The target is peptide deformylase from Campylobacter, possibly a single domain of it: MKKIVLLALASLAFGVQESEFKVYEQILNQLDTKQIPAFVIQTAKPNLPSRVDEMITLKDVSSDGLNIHGEFVLNETKTKKLKGYNKAQISALKDEFYQNGKEALCNSGMARAALNRGITLSGSYGFEGRHLFDLKLDKSSCE
The binder is a nanobody, and its starting sequence, numbered like the target's straight along the chain, is: EVQLVESGGGLVQAGGSLRLSCVASGITFSQSFTAWYRQPPGNERDWVATIEFDFKIYADSVKGRFTVSRDNAKNTLYLQMNSLEPEDTATYYCWDDYRRIWGQGTLVTVSS

Co-folded model of the target and the binder:
């Protein structure tokens, strides 16, 4: 399903196959919780900027405590012409991104395990140098 | 051209030791997520060990017996395998996550 396009940092590496998810889960289980953000940043950062899909590019990652933050840049698609979006359309886009991100993260054993240990995920989303919205997902997002 | 070449495999008695090497060209291991995998005969490729900066992480089946290390001056990844068991028999592969490439593999056979 192409809805994984709206993932924040649930995939700790872009292009990760199903077999690699199991490996990353084993790795995370061997790290102290406070080591996880550094490991994720070090794994991801050499590959950035990275195109997640047609609409979303991950430009940078960072951490603060147990929060892992992604800086995303959006691109227009055939069906989503962001330049013309009003505030209500931006809000609806934010809601769509949140629901898709929640579904993807909560159904990923790797991401769910990190969230259950107190890791939080956030993203800032921009278009043409302008900030559009922020998202945050934590353990409670998967209730 | 980026290339990973494993070496050091062979036949060894149970309880013995081997050291595998993976020499890289076209990349620098110093900041790469790099790993060892193994494929036992007739089975899927299994993760063995990962090194990234100061993190060295092992599959449960090899913890305490295997040690991963990297020599940045030689651009070489190592796997020191001690107390080998017949279950360690496999083709061992080097993996570079940044370039998403495999080496050709080196066969390790552990006899009882």
């Amino acid at each position: 399903m192409k809805k994984i396009v709206l993932l924040a940092l649930a995939s700790l590496a872009f292009g990760v196959q199903e077999s690699e998810f199991k490996v990353y889960e084993q790795i995370l289980n061997q790290l102290d919780t406070k080591q996880i953000p550094a490991f994720v940043i070090q794994t991801a950062k050499p590959n950035l900027p990275s195109r997640v899909d047609e609409m979303i590019t991950l430009k940078d990652v960072s951490s603060d405590g147990l929060n892992i933050h992604g800086e995303f840049v959006l691109n227009e698609t055939k069906t989503k012409k962001l330049k013309g979006y009003n505030k209500a359309q931006i809000s609806a886009l934010k809601d769509e991104f949140y629901q898709n991100g929640k579904e993807a993260l909560c159904n990923s054993g790797m991401a769910r395990a990190a969230l259950n240990r107190g890791i939080t995920l956030s993203g800032s989303y921009g278009f043409e140098g302008r900030h559009l919205f922020d998202l945050k997902l934590d353990k409670s997002s998967c209730e | 051209e980026v290339q990973l070449v494993e070496s050091g495999g062979g036949l060894v008695q149970a309880g013995g030791s081997l050291r595998l090497s993976c020499v890289a060209s076209g990349i620098t291991f110093s900041q790469s997520f790099t790993a060892w995998y193994r494929q036992p005969p007739g089975n899927e490729r299994d993760w063995v060990a990962t090194i990234e900066f100061d993190f060295k992480i092992y599959a449960d089946s090899v913890k305490g017996r295997f040690t991963v290390s990297r020599d940045n001056a030689k651009n070489t990844l190592y796997l020191q395998m001690n107390s080998l068991e017949p279950e360690d028999t496999a083709t061992y592969y080097c993996w570079d996550d940044y370039r998403r490439i495999w080496g050709q593999g080196t066969l390790v056979t552990v006899s009882s």
Every structure and every binding effect discussed here is computed from predicted models; none has been measured.

What happens if the first mutant carries two substitutions, F33S in CDR1 and R100Y in CDR3? One trades an aromatic ring for a small polar side chain, and the other trades a positive charge for a ring.

Result: the pair is expected to hurt binding, so the parent sequence stays as it is. In the parent, F33 lies against the target's Y24, I27 and F39, while R100 forms a salt bridge with the target's E20. The mutant's model is too uncertain to show what S33 or Y100 touches instead. A likely reason is that serine is too small and polar to fill a greasy site, and that tyrosine has no charge to offer E20. The two effects cannot be separated here.

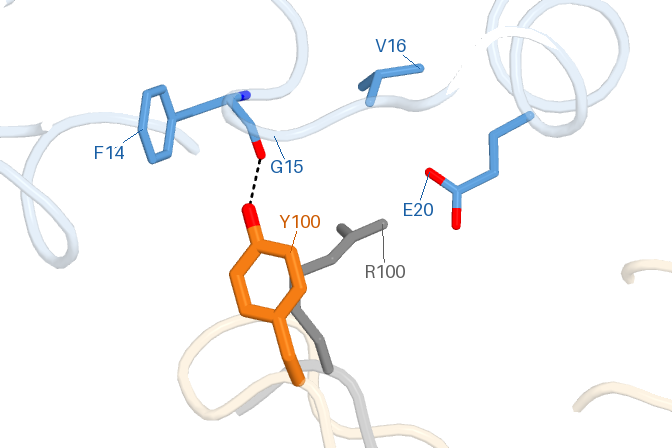
R100Y in close-up, with the old side chain in gray, the new one in orange and the target's F14, G15, V16 and E20 in blue. Here and below, any dashes link polar atoms that lie close in one sampled model; only those that persist from model to model count as bonds in the text.

Now return to the parent and ask about T50L in CDR2 together with Y98D in CDR3. Does a larger greasy side chain at 50 help, and can an acid stand in for a tyrosine at 98?

Result: this mutant is predicted to weaken binding, and the parent sequence is kept. T50 begins in contact with the target's I27, and Y98 covers the target's P46 and N47. Neither new side chain is placed with confidence. Aspartate is small and negatively charged, so it may suit the P46 and N47 patch less well than the broad ring of tyrosine. The contacts do not say whether T50L adds to the loss.

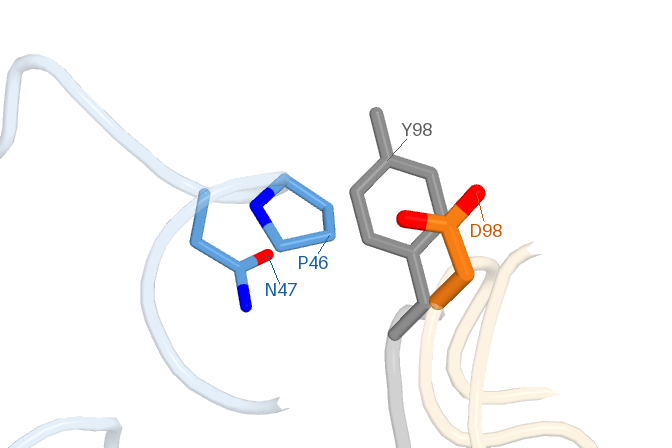
Y98D in close-up beside the target's P46 and N47.

What if three positions change at once: F53L and F55I in CDR2, with D97S in CDR3? Two rings become branched aliphatic side chains, and an acid becomes a small alcohol.

Result: worse again, since the triple mutant is expected to hurt binding and is not carried forward. In the parent, F53 rests on the target's Q42, F55 reaches the target's L31, Q35 and F39, and D97 hydrogen-bonds to the target's Y24. The model gives no dependable replacement for any of these contacts. Isoleucine offers less flat surface than phenylalanine, which may matter most at 55, where the ring meets three target residues. Still, no single substitution can be blamed.

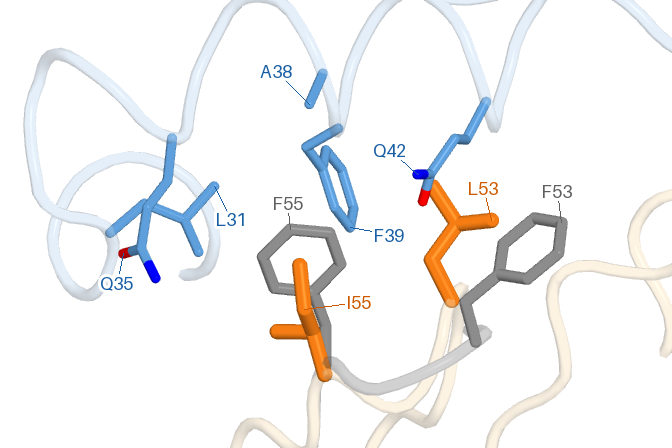
F55I and F53L, with the mutant laid onto the parent's pose, near the target's L31, Q35, A38, F39 and Q42.

Suppose CDR1 gets a bigger ring while CDR2 gives one up: F33W with F55L, both made on the same parent. Can the gain at one site pay for the loss at the other?

Result: apparently not, as the mutant is predicted to weaken binding and the parent sequence stands. F33 starts against the target's Y24, I27 and F39, and F55 against L31, Q35 and F39, so both side chains share F39. The positions of W33 and L55 are unreliable in the model. Tryptophan may simply be too bulky for the space that phenylalanine fills, though the loss of the ring at 55 could equally explain the result.

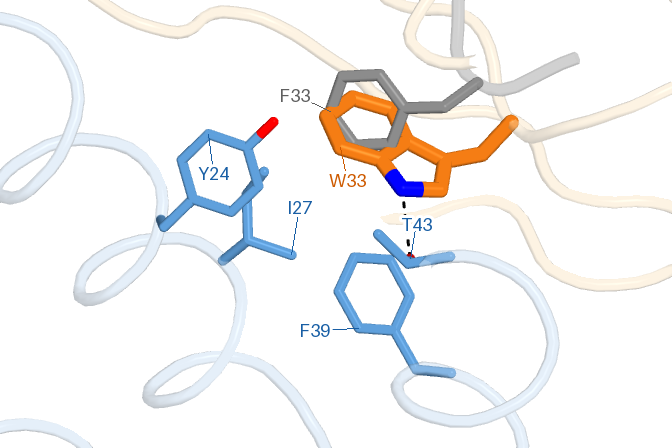
F33W in close-up, with the target's Y24, I27, F39 and T43.

Is a flexible, greasy side chain a fair substitute for a ring in CDR1? The next mutant tests F33M, along with Y58T in CDR2.

Result: the combination is expected to hurt, and the parent sequence is unchanged. F33 again gives up a well-defined place against the target's Y24, I27 and F39. Y58 contributes differently: its backbone, not its side chain, hydrogen-bonds to the target's Q30. With the mutant's pose uncertain, the contacts do not settle which substitution does the damage.

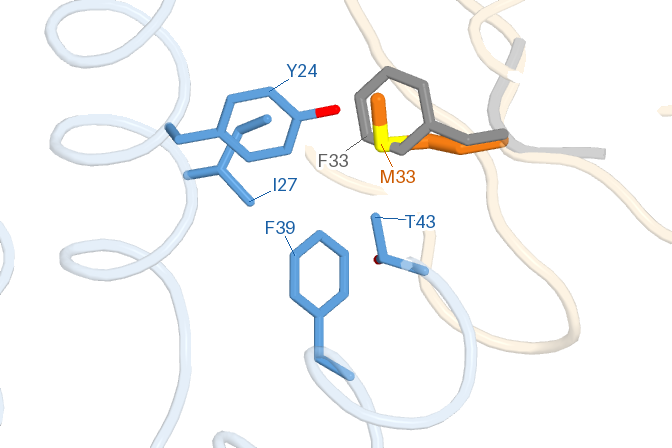
F33M in close-up, with the target's Y24, I27, F39 and T43.

Consider the far end of CDR2. What does I57F do there when Y98K is made in CDR3 at the same time?

Result: this mutant is predicted to strengthen binding, and it becomes the new parent sequence. I57 touches the target's I27 and Q30; F57 keeps both and adds L31 and F39. Meanwhile K98 makes only slight contact with P46 and N47, where Y98 had rested firmly, and F55 gives up its contact with F39. The wider reach of the aromatic ring at 57 is the likeliest source of the gain, although Y98K came with it and is not tested alone.

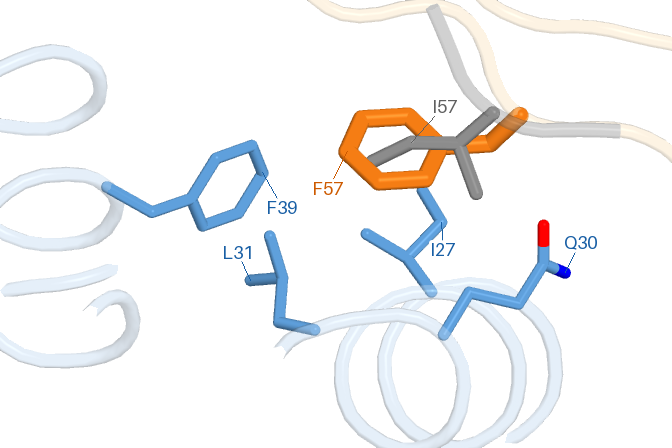
I57F in close-up, with the target's I27, Q30, L31 and F39.

From this new parent, what follows from E52I in CDR2 with D97Y and R100K in CDR3? Two acids disappear, and one positive charge is exchanged for another.

Result: little changes. The mutant is predicted to bind about as well as the parent sequence, which is retained. E52 loses hydrogen bonds to both the side chain and the backbone of the target's T43, but I52 now meets F39. D97 had sat near the target's E20, a like charge; Y97 instead touches V16 and E20. K100 keeps the salt bridge with E20, as its positive charge would suggest. Elsewhere F55 regains F39 and F33 loses I27, so gains and losses may roughly cancel.

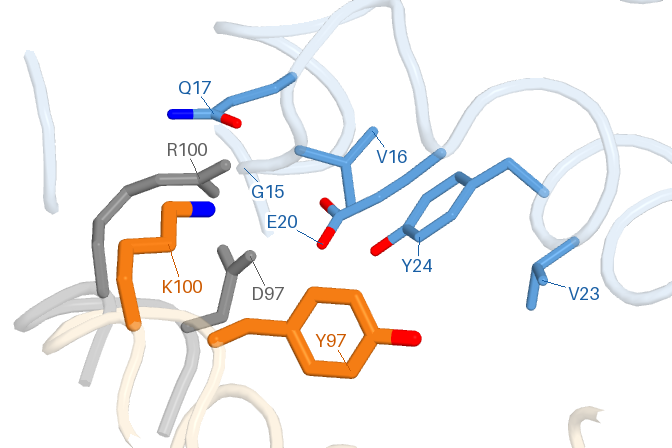
D97Y and R100K in close-up, with the target's G15, V16, Q17, E20, V23 and Y24.

What if the ring at 57 is taken away again? The mutant carries F57I, together with F33M in CDR1.

Result: binding is predicted to weaken greatly, and the parent sequence remains. F57 had spanned the target's I27, Q30, L31 and F39, while F33 had held Y24 and I27. The model cannot place either replacement reliably. Isoleucine has less surface to spread over four target residues, which plausibly accounts for part of the drop, but F33M may contribute too.

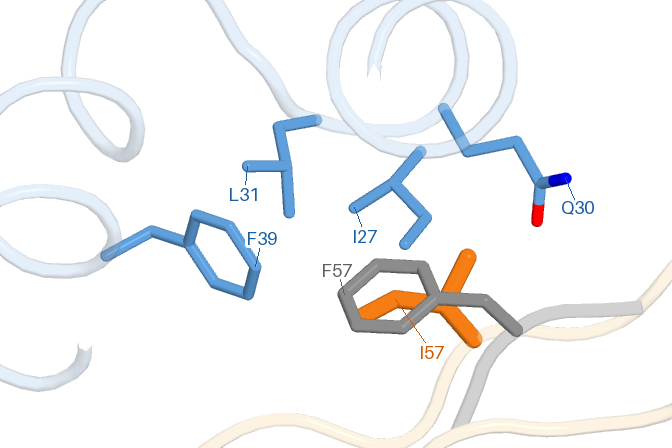
F57I in close-up, with the target's I27, Q30, L31 and F39.

Is it enough for residue 57 to be a ring of any kind? Try F57H next to Y58H, so that two neighboring positions in CDR2 become histidine.

Result: this is expected to hurt badly, and the substitutions are dropped. The parent's F57 lies against I27, Q30, L31 and F39 of the target, and the backbone of Y58 hydrogen-bonds to Q30. No trustworthy pose shows what the histidines do. Histidine is smaller and more polar than phenylalanine, so it probably suits the greasy part of this surface less well; the share due to Y58H stays unknown.

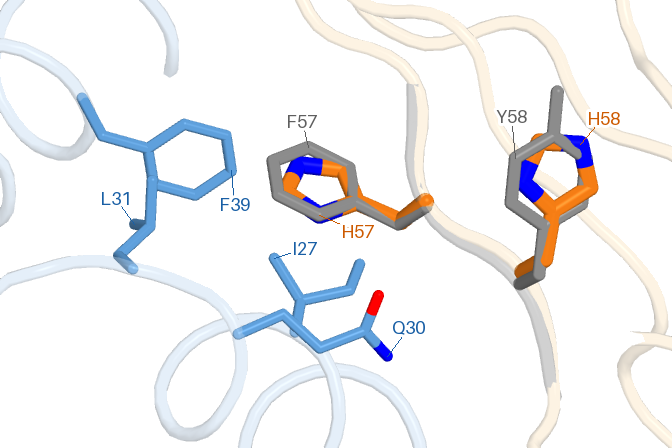
F57H and Y58H, with the mutant laid onto the parent's pose, near the target's I27, Q30, L31 and F39.

How much does the parent depend on the side chain of F33? Here F33G removes it entirely, while R100H alters the contact in CDR3.

Result: the mutant is predicted to be about equal to the parent sequence, which is kept. G33 holds no lasting contact with the target, so Y24 and I27 lose a partner. H100 gives up the salt bridge with E20 but hydrogen-bonds to the target's Q17 and lies against it. F55 also regains F39. These new contacts may offset what is lost, which would explain the even outcome.

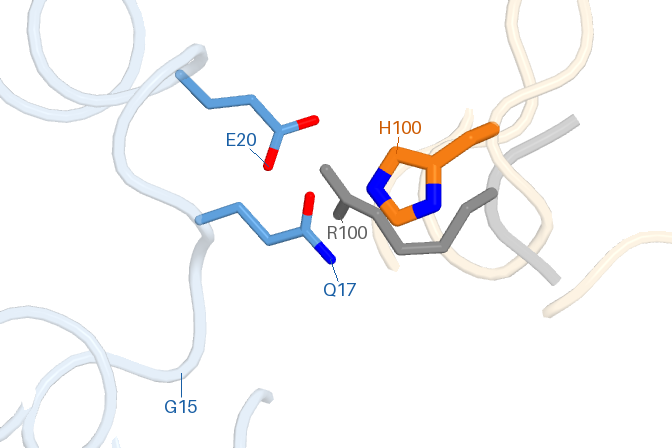
R100H in close-up, with the target's G15, Q17 and E20.

What happens when CDR2 becomes greasier and larger at once, through E52V and F55W?

Result: the pair is predicted to strengthen binding, and this mutant is the next parent sequence. E52 gives up its hydrogen bonds to T43, yet V52 touches both F39 and T43. F55 had been left with L31 alone; W55 meets L31, Q35 and F39 and hydrogen-bonds to Q42. Tryptophan is large, aromatic and able to hydrogen-bond, which fits this mixed patch. That makes F55W the likelier contributor, though the two substitutions are not separated.

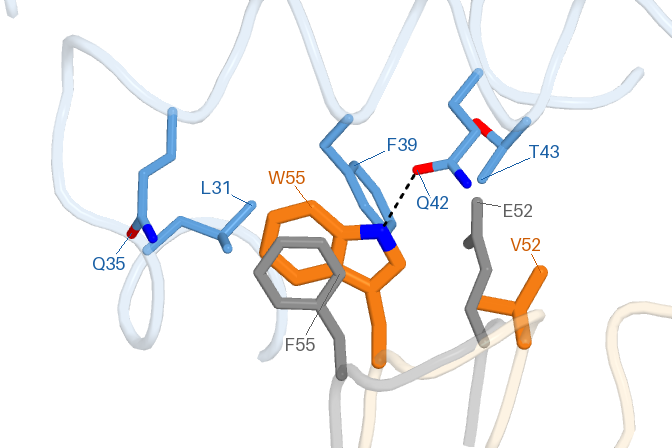
F55W and E52V in close-up, with the target's L31, Q35, F39, Q42 and T43.

Now three substitutions are combined: F33M in CDR1, F53P in CDR2 and R99H in CDR3. Does methionine suit position 33 in this changed setting?

Result: yes, as part of this set. The mutant is expected to help binding and replaces the parent sequence. M33 touches Y24 and T43 where F33 had touched Y24 and I27, and P53 stays against Q42. The neighboring D54 gains a contact with Q42 and hydrogen-bonds to it through both backbone and side chain. In exchange, V52 loses T43 and W55 loses its hydrogen bond to Q42. Proline is rigid, so it may help hold the loop where D54 can reach Q42. Residue 99 has no steady target contact before or after.

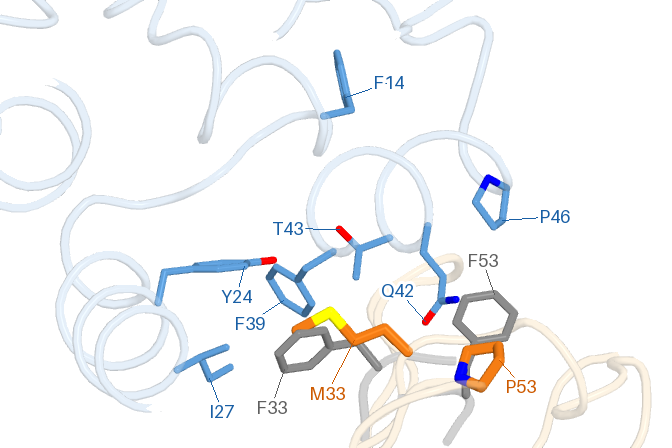
F33M and F53P in close-up, with the target's F14, Y24, I27, F39, Q42, T43 and P46.

Can this parent do without the tryptophan? The question is put by W55A, alongside V52M and Y58Q, all in CDR2.

Result: binding is predicted to weaken severely, so the parent sequence is retained. W55 covers the target's L31, Q35, A38, F39 and Q42, V52 touches F39, and the backbone of Y58 hydrogen-bonds to Q30. None of the replacements has a dependable position. Alanine is far too small to cover five residues, which is the most plausible main cause, but the other two substitutions cannot be cleared.

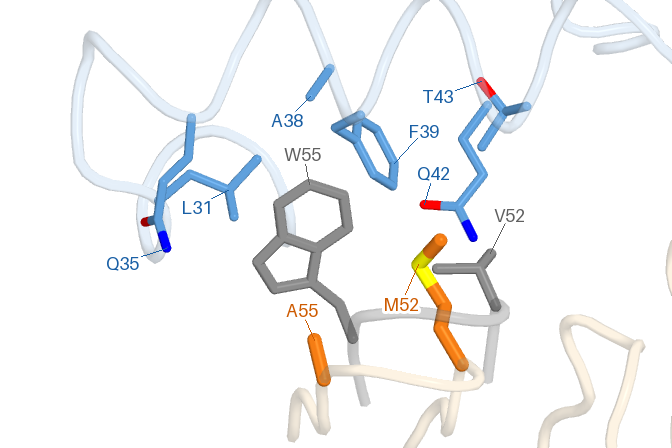
W55A and V52M in close-up, with the target's L31, Q35, A38, F39, Q42 and T43.

Does adding positive charge at the edge change anything? This mutant has Q31K in CDR1 and Y58R in CDR2.

Result: no clear difference is predicted, and the parent sequence stays. Both Q31 and K31 only graze the target's P46. At 58 the hydrogen bond to Q30 comes from the binder's backbone, and it survives the change to arginine. Since the contacts are the same, an even result is what one would expect.

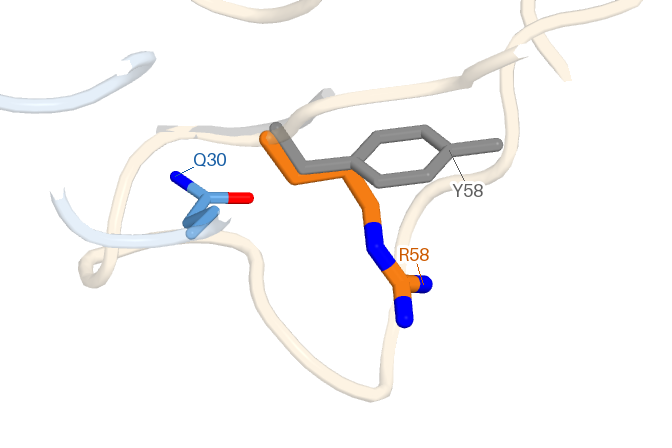
Y58R in close-up beside the target's Q30.

What if the salt bridge is exchanged for greasy contact? The mutant pairs R100F in CDR3 with V52G in CDR2.

Result: this is expected to hurt strongly, and the parent sequence is kept. F100 lies against E20 and V23 but cannot form R100's salt bridge with E20, and G52 no longer holds F39. The whole binder also shifts on the target: M33 loses T43, T50 loses I27, and D54 loses its backbone hydrogen bond to Q42. Losing the charge pairing may unsettle the pose, though V52G could do so as well.

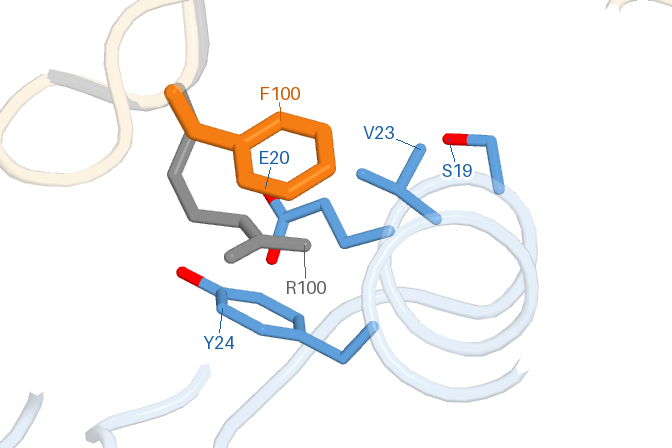
R100F, with the parent binder laid onto the mutant's new pose, near the target's S19, E20, V23 and Y24.

The best design overall is therefore the mutant that brought in F33M, F53P and R99H on top of the earlier gains. It is predicted to bind far better than the start, with moderate confidence in its interface: EVQLVESGGGLVQAGGSLRLSCVASGITFSQSMTAWYRQPPGNERDWVATIVPDWKFYADSVKGRFTVSRDNAKNTLYLQMNSLEPEDTATYYCWDDKHRIWGQGTLVTVSS

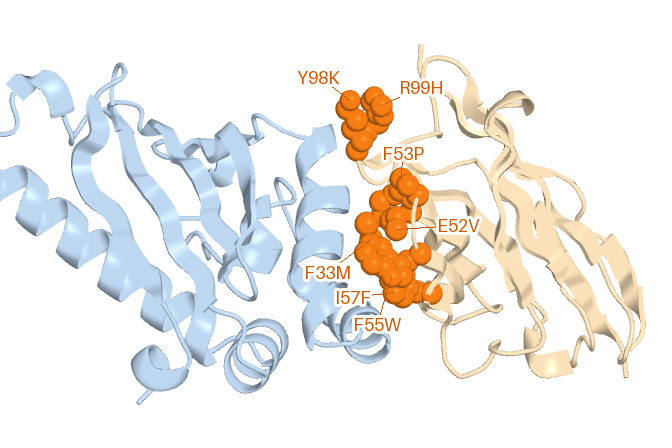
The whole final complex, with the target in pale blue, the binder in pale orange and the side chains that differ from the start as orange spheres.

What, then, does this target want from a binder? The predictions favor large aromatic side chains on the greasy surface around I27, L31 and F39. At 57, phenylalanine does better than isoleucine or histidine in the sets tried. At 55, tryptophan appears in a gain, while isoleucine, leucine and alanine all appear in losses. Position 52 seems to accept a modest greasy side chain such as valine; glycine and methionine occur only in poor combinations.

Near E20, the predictions favor a positive charge at 100. Lysine keeps the salt bridge, and histidine can turn to Q17 instead, whereas tyrosine and phenylalanine occur only in mutants that lose. Around Q42, proline at 53 beside D54 looks favorable. Near P46 and N47, lysine at 98 is part of a gain and in the final model hydrogen-bonds to the backbone of P46, while aspartate is part of a loss.

Position 33 depends on its surroundings: methionine sits in two losing sets and one winning set, and glycine costs little in its own. At 58 the useful contact comes from the backbone, and arginine preserves it. The predictions advise against shrinking the aromatic side chains at 55 and 57 or giving up the charge at 100 without a new polar partner. Because most substitutions were made together, these remain leanings to test one at a time.